Mutating a nanobody against the C2 domain of human synaptotagmin-13

Target, the synaptotagmin-13 C2 domain: GAGEVLLSISYLPAANRLLVVLIKAKNLHSNQSKELLGKDVSVKVTLKHQARKLKKKQTKRAKHKINPVWNEMIMFELPDDLLQASSVELEVLGQDDSGQSCALGHCSLGLHTSGSERSHWEEMLKNPRRQIAMWH

Starting nanobody (VHH): DVQLVESGGGLVQAGGSLRLSCAASGFSNDSKGIYWGRQAPGKGREWVSDISTSGRLTYYASSVKGRFTISRDNAKNTLYLQMNNLKPEDTALYYCVKEIITDTWASVVWGQGTQVTVSS

Computed backbone of the complex, before any changes:
Amino acid sequence: GAGEVLLSISYLPAANRLLVVLIKAKNLHSNQSKELLGKDVSVKVTLKHQARKLKKKQTKRAKHKINPVWNEMIMFELPDDLLQASSVELEVLGQDDSGQSCALGHCSLGLHTSGSERSHWEEMLKNPRRQIAMWH
Amino acid sequence: DVQLVESGGGLVQAGGSLRLSCAASGFSNDSKGIYWGRQAPGKGREWVSDISTSGRLTYYASSVKGRFTISRDNAKNTLYLQMNNLKPEDTALYYCVKEIITDTWASVVWGQGTQVTVSS
């Protein structure tokens, strides 16, 4: 799959909060494209610090299709002293009514990454409270 | 209820200094989630400065960077803004803003503000 997810990240220093807004996705395809049929789509978001999982949260399911829309804010408490070595992993999942799921895509945002994923984290660090959106 | 009381404003000549205070009461994370904003005559609200809960990270709008210093005293539940080398364009109502944040939503409470007037 060569799909992309549009999301924003922002940090509220006074509140120790990391905000992740899952906006929408486009062109989601599984390598097993028939498995997407009949499955709703959600995004699991995992906050990590130095590769250790701190917390995970998941969007509500959006109707099965290749261009789902969530417009959903996910918040994490994240002390400022942990911020530089923290990262956020996203896993896009297709799920059916039985609870079976398949992975449709994955990305990580943080200073340990490269390209647009790293730049996104850097822009968040430079611009407090601004919601900065990028496709990934 | 959350109450925010700003003080320290006044009339000052360009090049002068003022120190603003914002005292907060009536909320569980007394000094957390509070930052400074301002509103000049005939203009919209402008973010001015932010400080992390620990006080280690501070942030400033480009128009005030190098001249203003934000600080906090968590024991006194008070946020401060030291304003040096004031310019006429700094004339504004200065207010603090408290963020009320849960796992799923956010809102804000605004103080009434303290007037800063910088004469040329």
């Amino acid at each position: 799959g060569a799909g992309e997810v549009l999301l924003s990240i922002s940090y509220l220093p006074a509140a120790n909060r990391l905000l992740v807004v899952l906006i929408k996705a486009k062109n989601l395809h599984s390598n097993q494209s028939k498995e997407l049929l009949g499955k709703d789509v959600s995004v699991k978001v995992t906050l990590k610090h130095q590769a250790r999982k701190l917390k995970k949260k998941q969007t509500k399911r959006a109707k099965h299709k290749i261009n789902p829309v969530w417009n959903e804010m996910i918040m994490f408490e994240l002390p400022d002293d942990l911020l530089q070595a923290s990262s956020v992993e996203l896993e896009v999942l297709g799920q059916d009514d039985s609870g079976q799921s398949c992975a449709l895509g994955h990305c990580s945002l943080g200073l340990h990454t490269s390209g647009s994923e790293r730049s996104h984290w850097e822009e968040m660090l430079k611009n407090p409270r601004r919601q900065i959106a990028m496709w990934h | 209820d959350v109450q925010l009381v700003e003080s320290g404003g006044g009339l000052v000549q360009a090049g002068g200094s003022l120190r603003l205070s914002c005292a907060a009461s009536g909320f569980s994370n007394d000094s957390k989630g509070i930052y400074w904003g301002r509103q000049a005559p005939g203009k919209g609200r402008e973010w001015v400065s932010d400080i992390s809960t620990s006080g280690r990270l501070t942030y400033y709008a480009s128009s005030v960077k190098g001249r203003f210093t934000i600080s906090r005293d968590n024991a006194k539940n008070t946020l401060y803004l030291q304003m040096n080398n004031l310019k006429p364009e700094d004339t504004a109502l200065y207010y603090c803003v408290k963020e009320i944040i849960t796992d799923t939503w956010a809102s804000v409470v605004w103080g009434q503000g303290t007037q800063v007037t910088v004469s040329s």

The site on the target comprised the stretch from L12 to R17, strand residues L19, M73 and M75, the helical acidic pair D80 and D81, and L125 with the nearby loop residues P128 and R129. Numbering was sequential along each chain and followed no antibody scheme.

All structures and outcomes here were computed predictions, and none was checked by experiment. Each candidate was made from the best design so far, called the reference, and compared with it. The first reference was the starting nanobody, which could not be placed reliably on the target.

Once D103L was introduced into CDR3, the nanobody became a weaker predicted binder. The mutation traded a negative charge for a hydrophobic side chain, but neither version had a dependable pose, so contacts could not explain the decline.

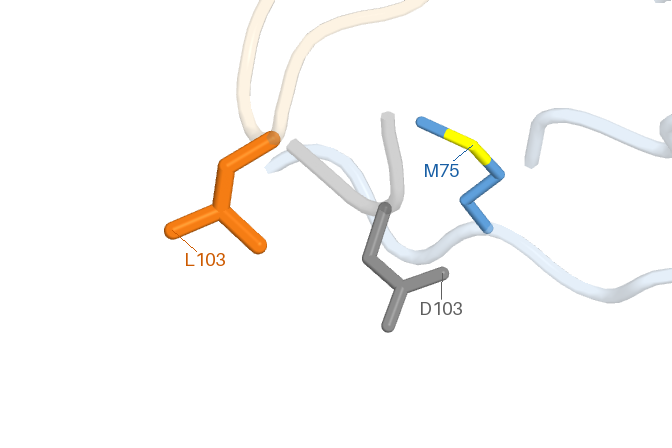
D103L near target M75, with the old binder laid onto the new pose, the old side chain gray, the new one orange and the target blue. Each close-up shows one of several predicted models, with close polar atoms joined by dashes; the discussion ignores those that don't recur across predictions.

The E99N candidate, also changed in CDR3, seemed in the prediction to bind less strongly than the reference. Asparagine shortened the side chain and removed its charge. Either might have mattered, and the pose remained uncertain.

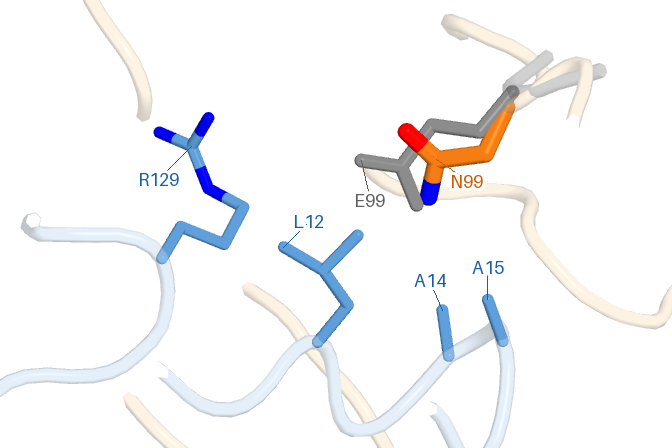
E99N with target L12, A14, A15 and R129.

With S54R in CDR2 and I101Q in CDR3, predicted binding came out about equal to the reference. One mutation added a positive charge and the other made a hydrophobic position polar. No reliable pose emerged, their separate effects stayed unknown, and neither was kept.

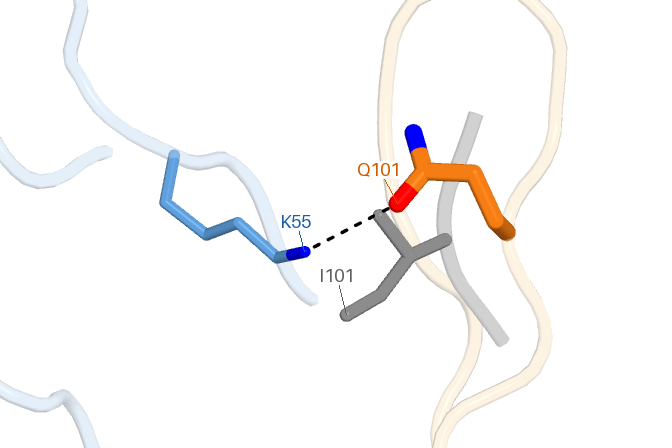
I101Q near target K55, with the old binder laid onto the new pose.

Once E99Q was introduced, the nanobody was predicted to bind more weakly. Glutamine has nearly the shape of glutamate but no charge. There was still no trustworthy pose, though the setback with both amides suggested that binder position 99 benefited from an acid.

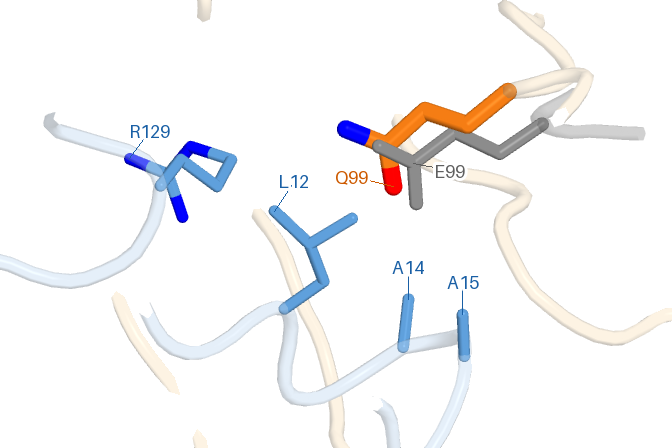
E99Q with target L12, A14, A15 and R129.

The S52T candidate appeared, as modelled, to bind more strongly than the reference. It had a well-defined pose, in which T52 of CDR2 rested against target P13 and D80 and hydrogen-bonded to the latter. Threonine keeps serine's hydroxyl and adds a methyl group, which may have helped seat the loop in this sequence. This candidate became the reference.

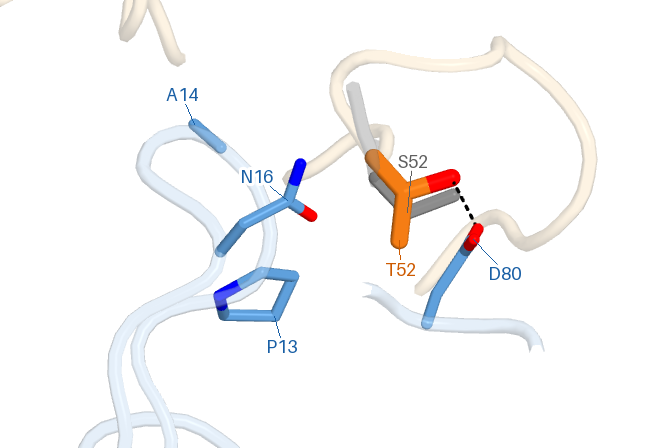
S52T with target P13, A14, N16 and D80.

With D50V in CDR2, computed binding came out weaker than for the reference. Binder D50 had touched target P13, hydrogen-bonded to the backbone of target A14 and formed a salt bridge with target R129. Valine could supply neither polar interaction and perhaps offered too little packing in return. The pose became uncertain.

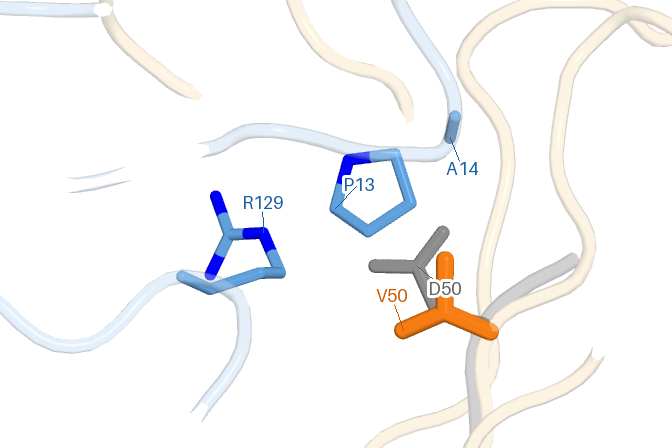
D50V with target P13, A14 and R129.

Once T52F was introduced, the nanobody became a far weaker predicted binder and lost its defined pose. Phenylalanine lacks the hydroxyl that suited target D80, and its ring was probably too large for the space beside target P13.

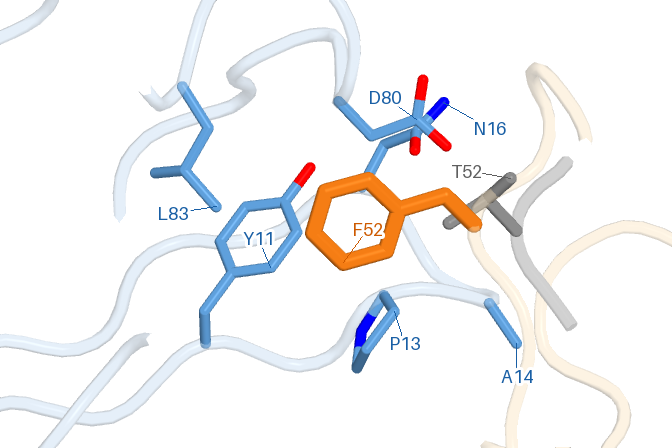
T52F with target Y11, P13, A14, N16, D80 and L83.

The D50Y candidate seemed, by computation, to bind far less strongly than the reference. It could not be placed with confidence. Tyrosine removed the charge that had paired with target R129, and its bulk may explain why it fared worse than valine.

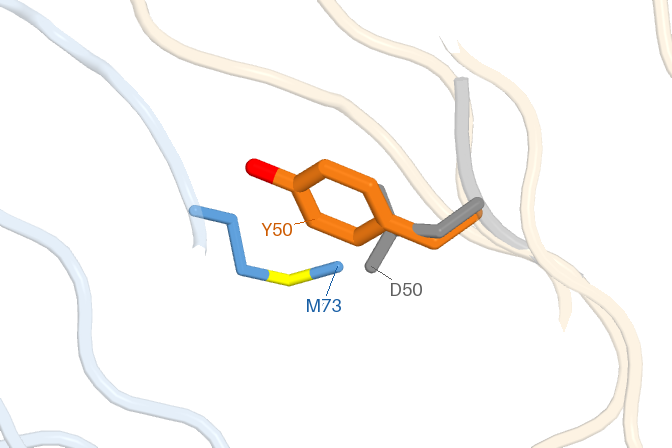
D50Y near target M73, with the old binder laid onto the new pose.

With E99D and W105S together in CDR3, predicted binding came out far stronger than for the reference. The shorter acid kept the salt bridge to target R129 and lay against target A15 instead of L12. Binder S105, like the tryptophan before it, only grazed target M73 and M75.

Elsewhere, binder D50 gained packing against target R129 while the binder's framework residue W47 lost it. Target D80 gained a salt bridge from binder R56 and a contact from binder L57. The shorter acid may have let the surfaces fit more closely, but neither mutation was tried alone, so the credit could not be divided. Both were carried forward.

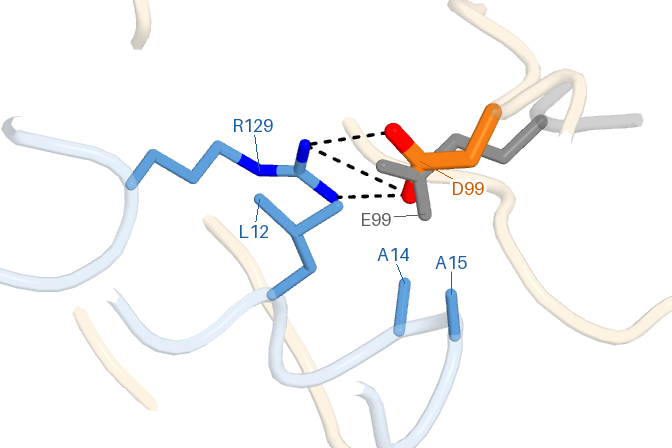
E99D with target L12, A14, A15 and R129.

Once D50I was introduced, the nanobody became a tighter predicted binder. Isoleucine gave up the salt bridge to target R129 and the hydrogen bond to the backbone of target A14, but extended its packing from target P13 and R129 to include A14 and P128. Binder Y35 gained a hydrogen bond to target R129, while binder R56 and L57 lost contacts with target D80.

A hydrophobic side chain plausibly suited this patch of proline, alanine and the aliphatic part of arginine. Valine may have been too short to span it, although valine had been tried before the CDR3 mutations, so the comparison was imperfect. The D50I candidate became the reference.

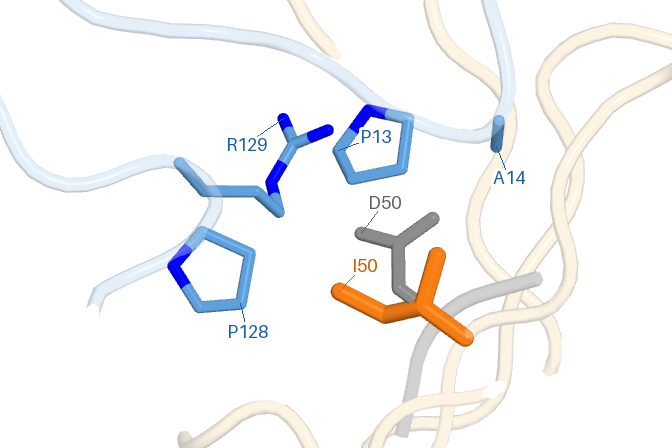
D50I with target P13, A14, P128 and R129.

The S105F candidate seemed in the prediction to bind less strongly than the reference. Aromatic rings often pack well with methionine, yet this one only skimmed target M73 and M75, as serine had. Binder I101 lost its contact with target A15, while binder W47 and L57 gained contacts with target R129 and D80, respectively. These mixed shifts did not clearly explain the decline.

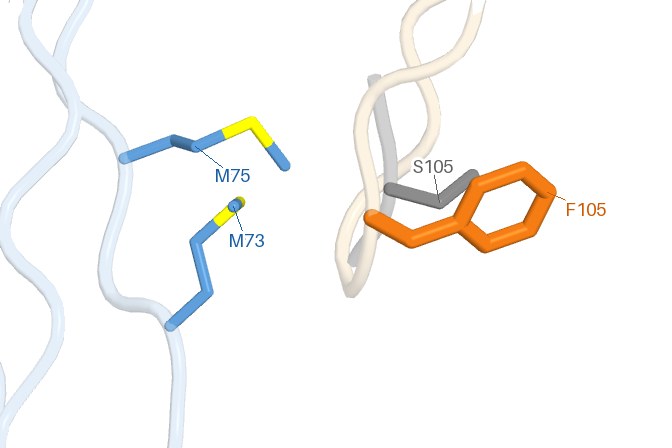
S105F with target M73 and M75.

With R56E in CDR2, modelled binding came out far weaker than for the reference, and no dependable pose remained. Binder R56 had rested on target D81, next to D80. Reversing its charge put an acid beside two others, making repulsion the likely cause.

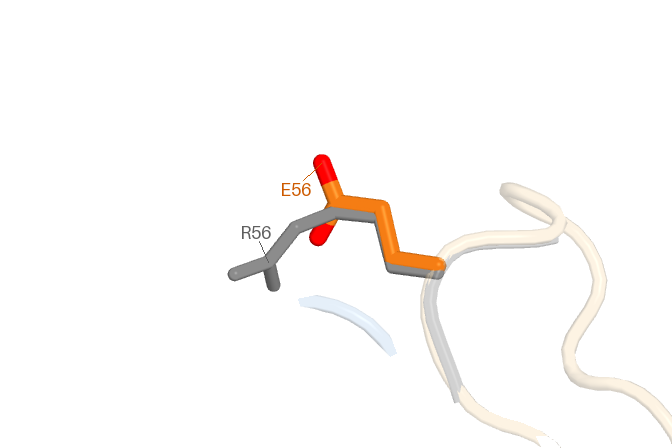
R56E, with the old binder laid onto the new pose and no target residue near enough to draw.

Once I50Y was introduced, the nanobody was predicted to be a much weaker binder. Isoleucine's fit against target P13, A14, P128 and R129 gave way to an uncertain pose. Tyrosine had now fared badly in place of both an acid and a hydrophobic residue, which pointed to a lack of room for its ring.

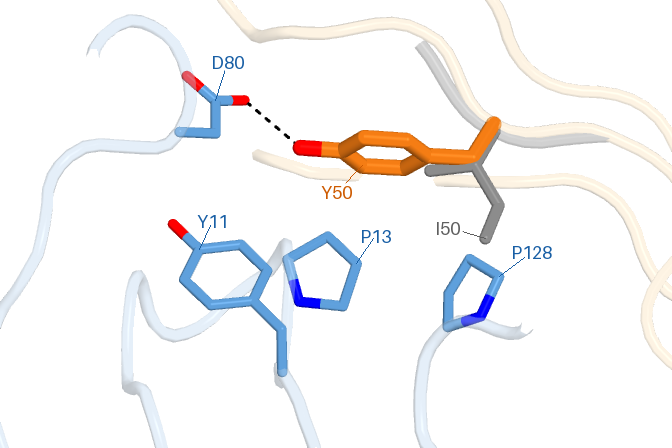
I50Y with target Y11, P13, D80 and P128, the old binder laid onto the new pose.

The G33V candidate, changed in CDR1, appeared by computation to bind far less strongly than the reference. Binder G33 had made a main-chain hydrogen bond with the backbone of target A14, and with valine the nanobody had no reliable placement. A branched side chain probably obstructed this close approach or disfavored a backbone shape open to glycine.

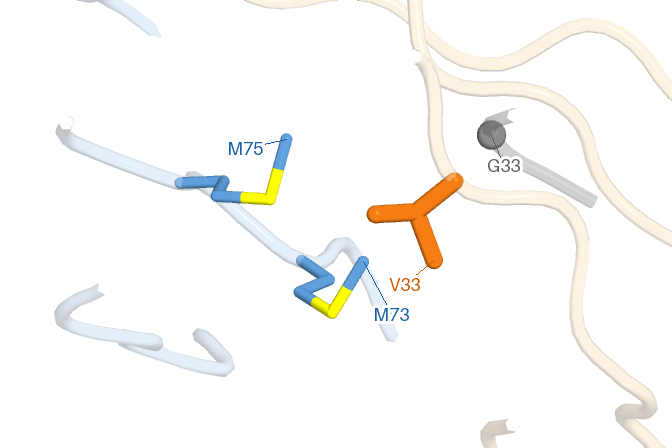
G33V near target M73 and M75, with the old binder laid onto the new pose.

With K32F in CDR1, predicted binding came out about equal to the reference. Lysine had only brushed target A14, and phenylalanine found no lasting partner, suggesting a peripheral position. Binder R56 and L57 regained contacts with target D80 without evident benefit. The mutation was not kept.

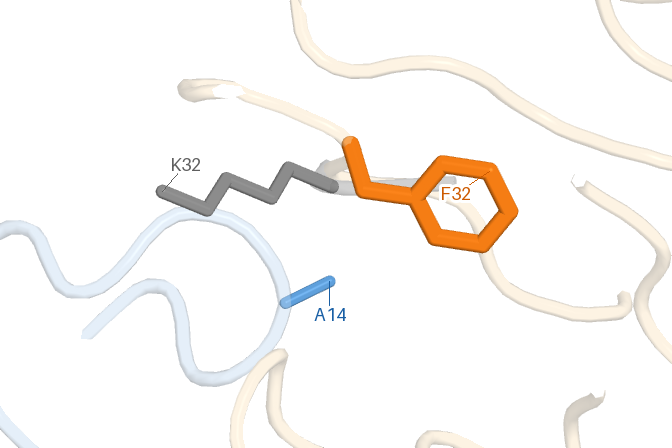
K32F with target A14.

Once T52S and S105T were introduced, the nanobody became neither a tighter nor a weaker predicted binder. Binder S52 preserved the packing against target P13 and D80 and the hydrogen bond to the latter, while binder T105 just grazed target M75. Binder T53 gained hydrogen bonds to the target backbone at P13 and A15, and binder L57 touched target D80.

The methyl group at binder position 52 thus looked dispensable in this later sequence, although compensation by S105T could not be excluded. The reference stayed as it was.

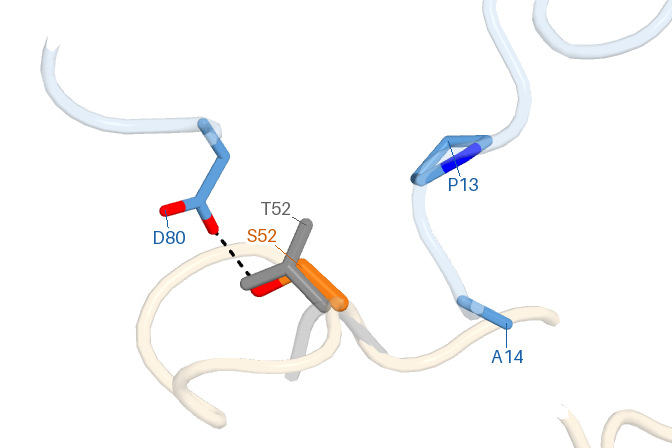
T52S with target P13, A14 and D80.

The T53V candidate, changed in CDR2, seemed as modelled to bind about as strongly as the reference. Threonine had hydrogen-bonded to the backbone of target A14 and leaned on N16. Valine, similar in shape but nonpolar, lay against target A14, A15 and N16 and made a main-chain hydrogen bond with target P13. Binder G33 lost its bond to target A14 and binder I101 its contact with target M75, perhaps offsetting those gains. Threonine was retained.

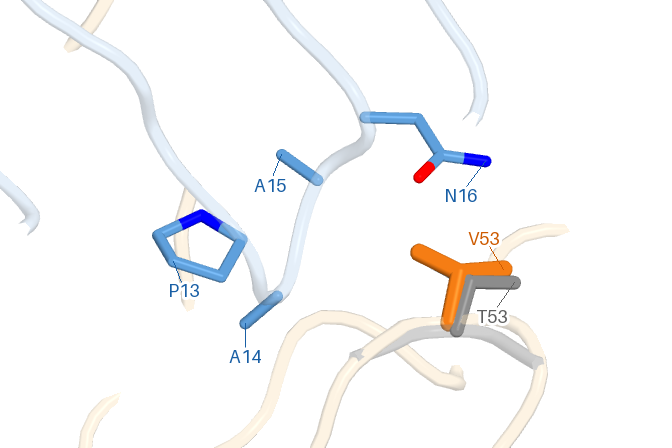
T53V with target P13, A14, A15 and N16.

With T53P, computed binding came out about level with the reference. Proline replaced the hydrogen bond to target A14 with packing and still touched target N16. Binder Y35, W47 and L57 gained contacts with target A14, R129 and D80, respectively. Binder G33 lost its bond to target A14, and binder I50 and I101 lost touch with target P128 and A15, respectively. These shifts apparently balanced, and the mutation was not kept.

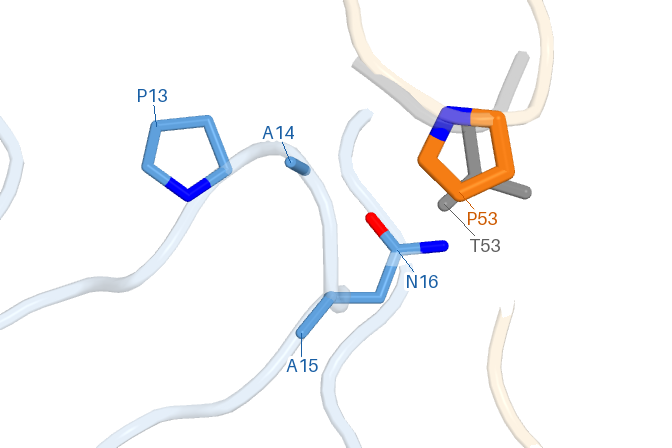
T53P with target P13, A14, A15 and N16.

The best design overall carried D50I, S52T, E99D and W105S. It had a confidently modelled interface and was predicted to bind far more strongly than the starting nanobody.

Final nanobody: DVQLVESGGGLVQAGGSLRLSCAASGFSNDSKGIYWGRQAPGKGREWVSIITTSGRLTYYASSVKGRFTISRDNAKNTLYLQMNNLKPEDTALYYCVKDIITDTSASVVWGQGTQVTVSS

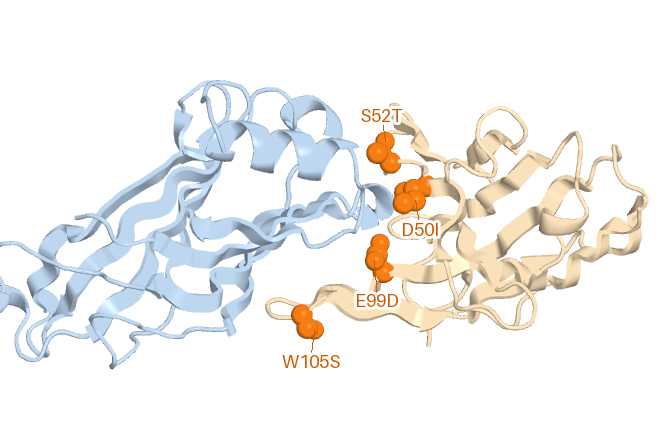
The whole final complex, with the target pale blue, the binder pale orange and the side chains that differ from the start as orange spheres.

The predictions favored a binder that fitted closely around target P13, A14 and A15, with polar partners for the charged residues nearby. At binder position 50 they favored isoleucine, spanning target P13, A14, P128 and R129. Binder position 52 suited a small hydroxyl side chain facing target D80, position 56 an arginine by target D81, position 33 a glycine, and position 99 an acid paired with target R129, aspartate in the best design. Supporting contacts came from binder Y35 at target R129, binder W47 and Y59 at target P128, binder S54 at target D80, and binder I101 at target A15, R17 and M75.

Binder positions 32 and 53 tolerated the replacements tried. The predictions disfavored aromatic rings at binder positions 50 and 52, phenylalanine at 105, valine at 33 and an acid at 56, along with valine at 50 and neutral amides at 99 in the early sequences where those were tried.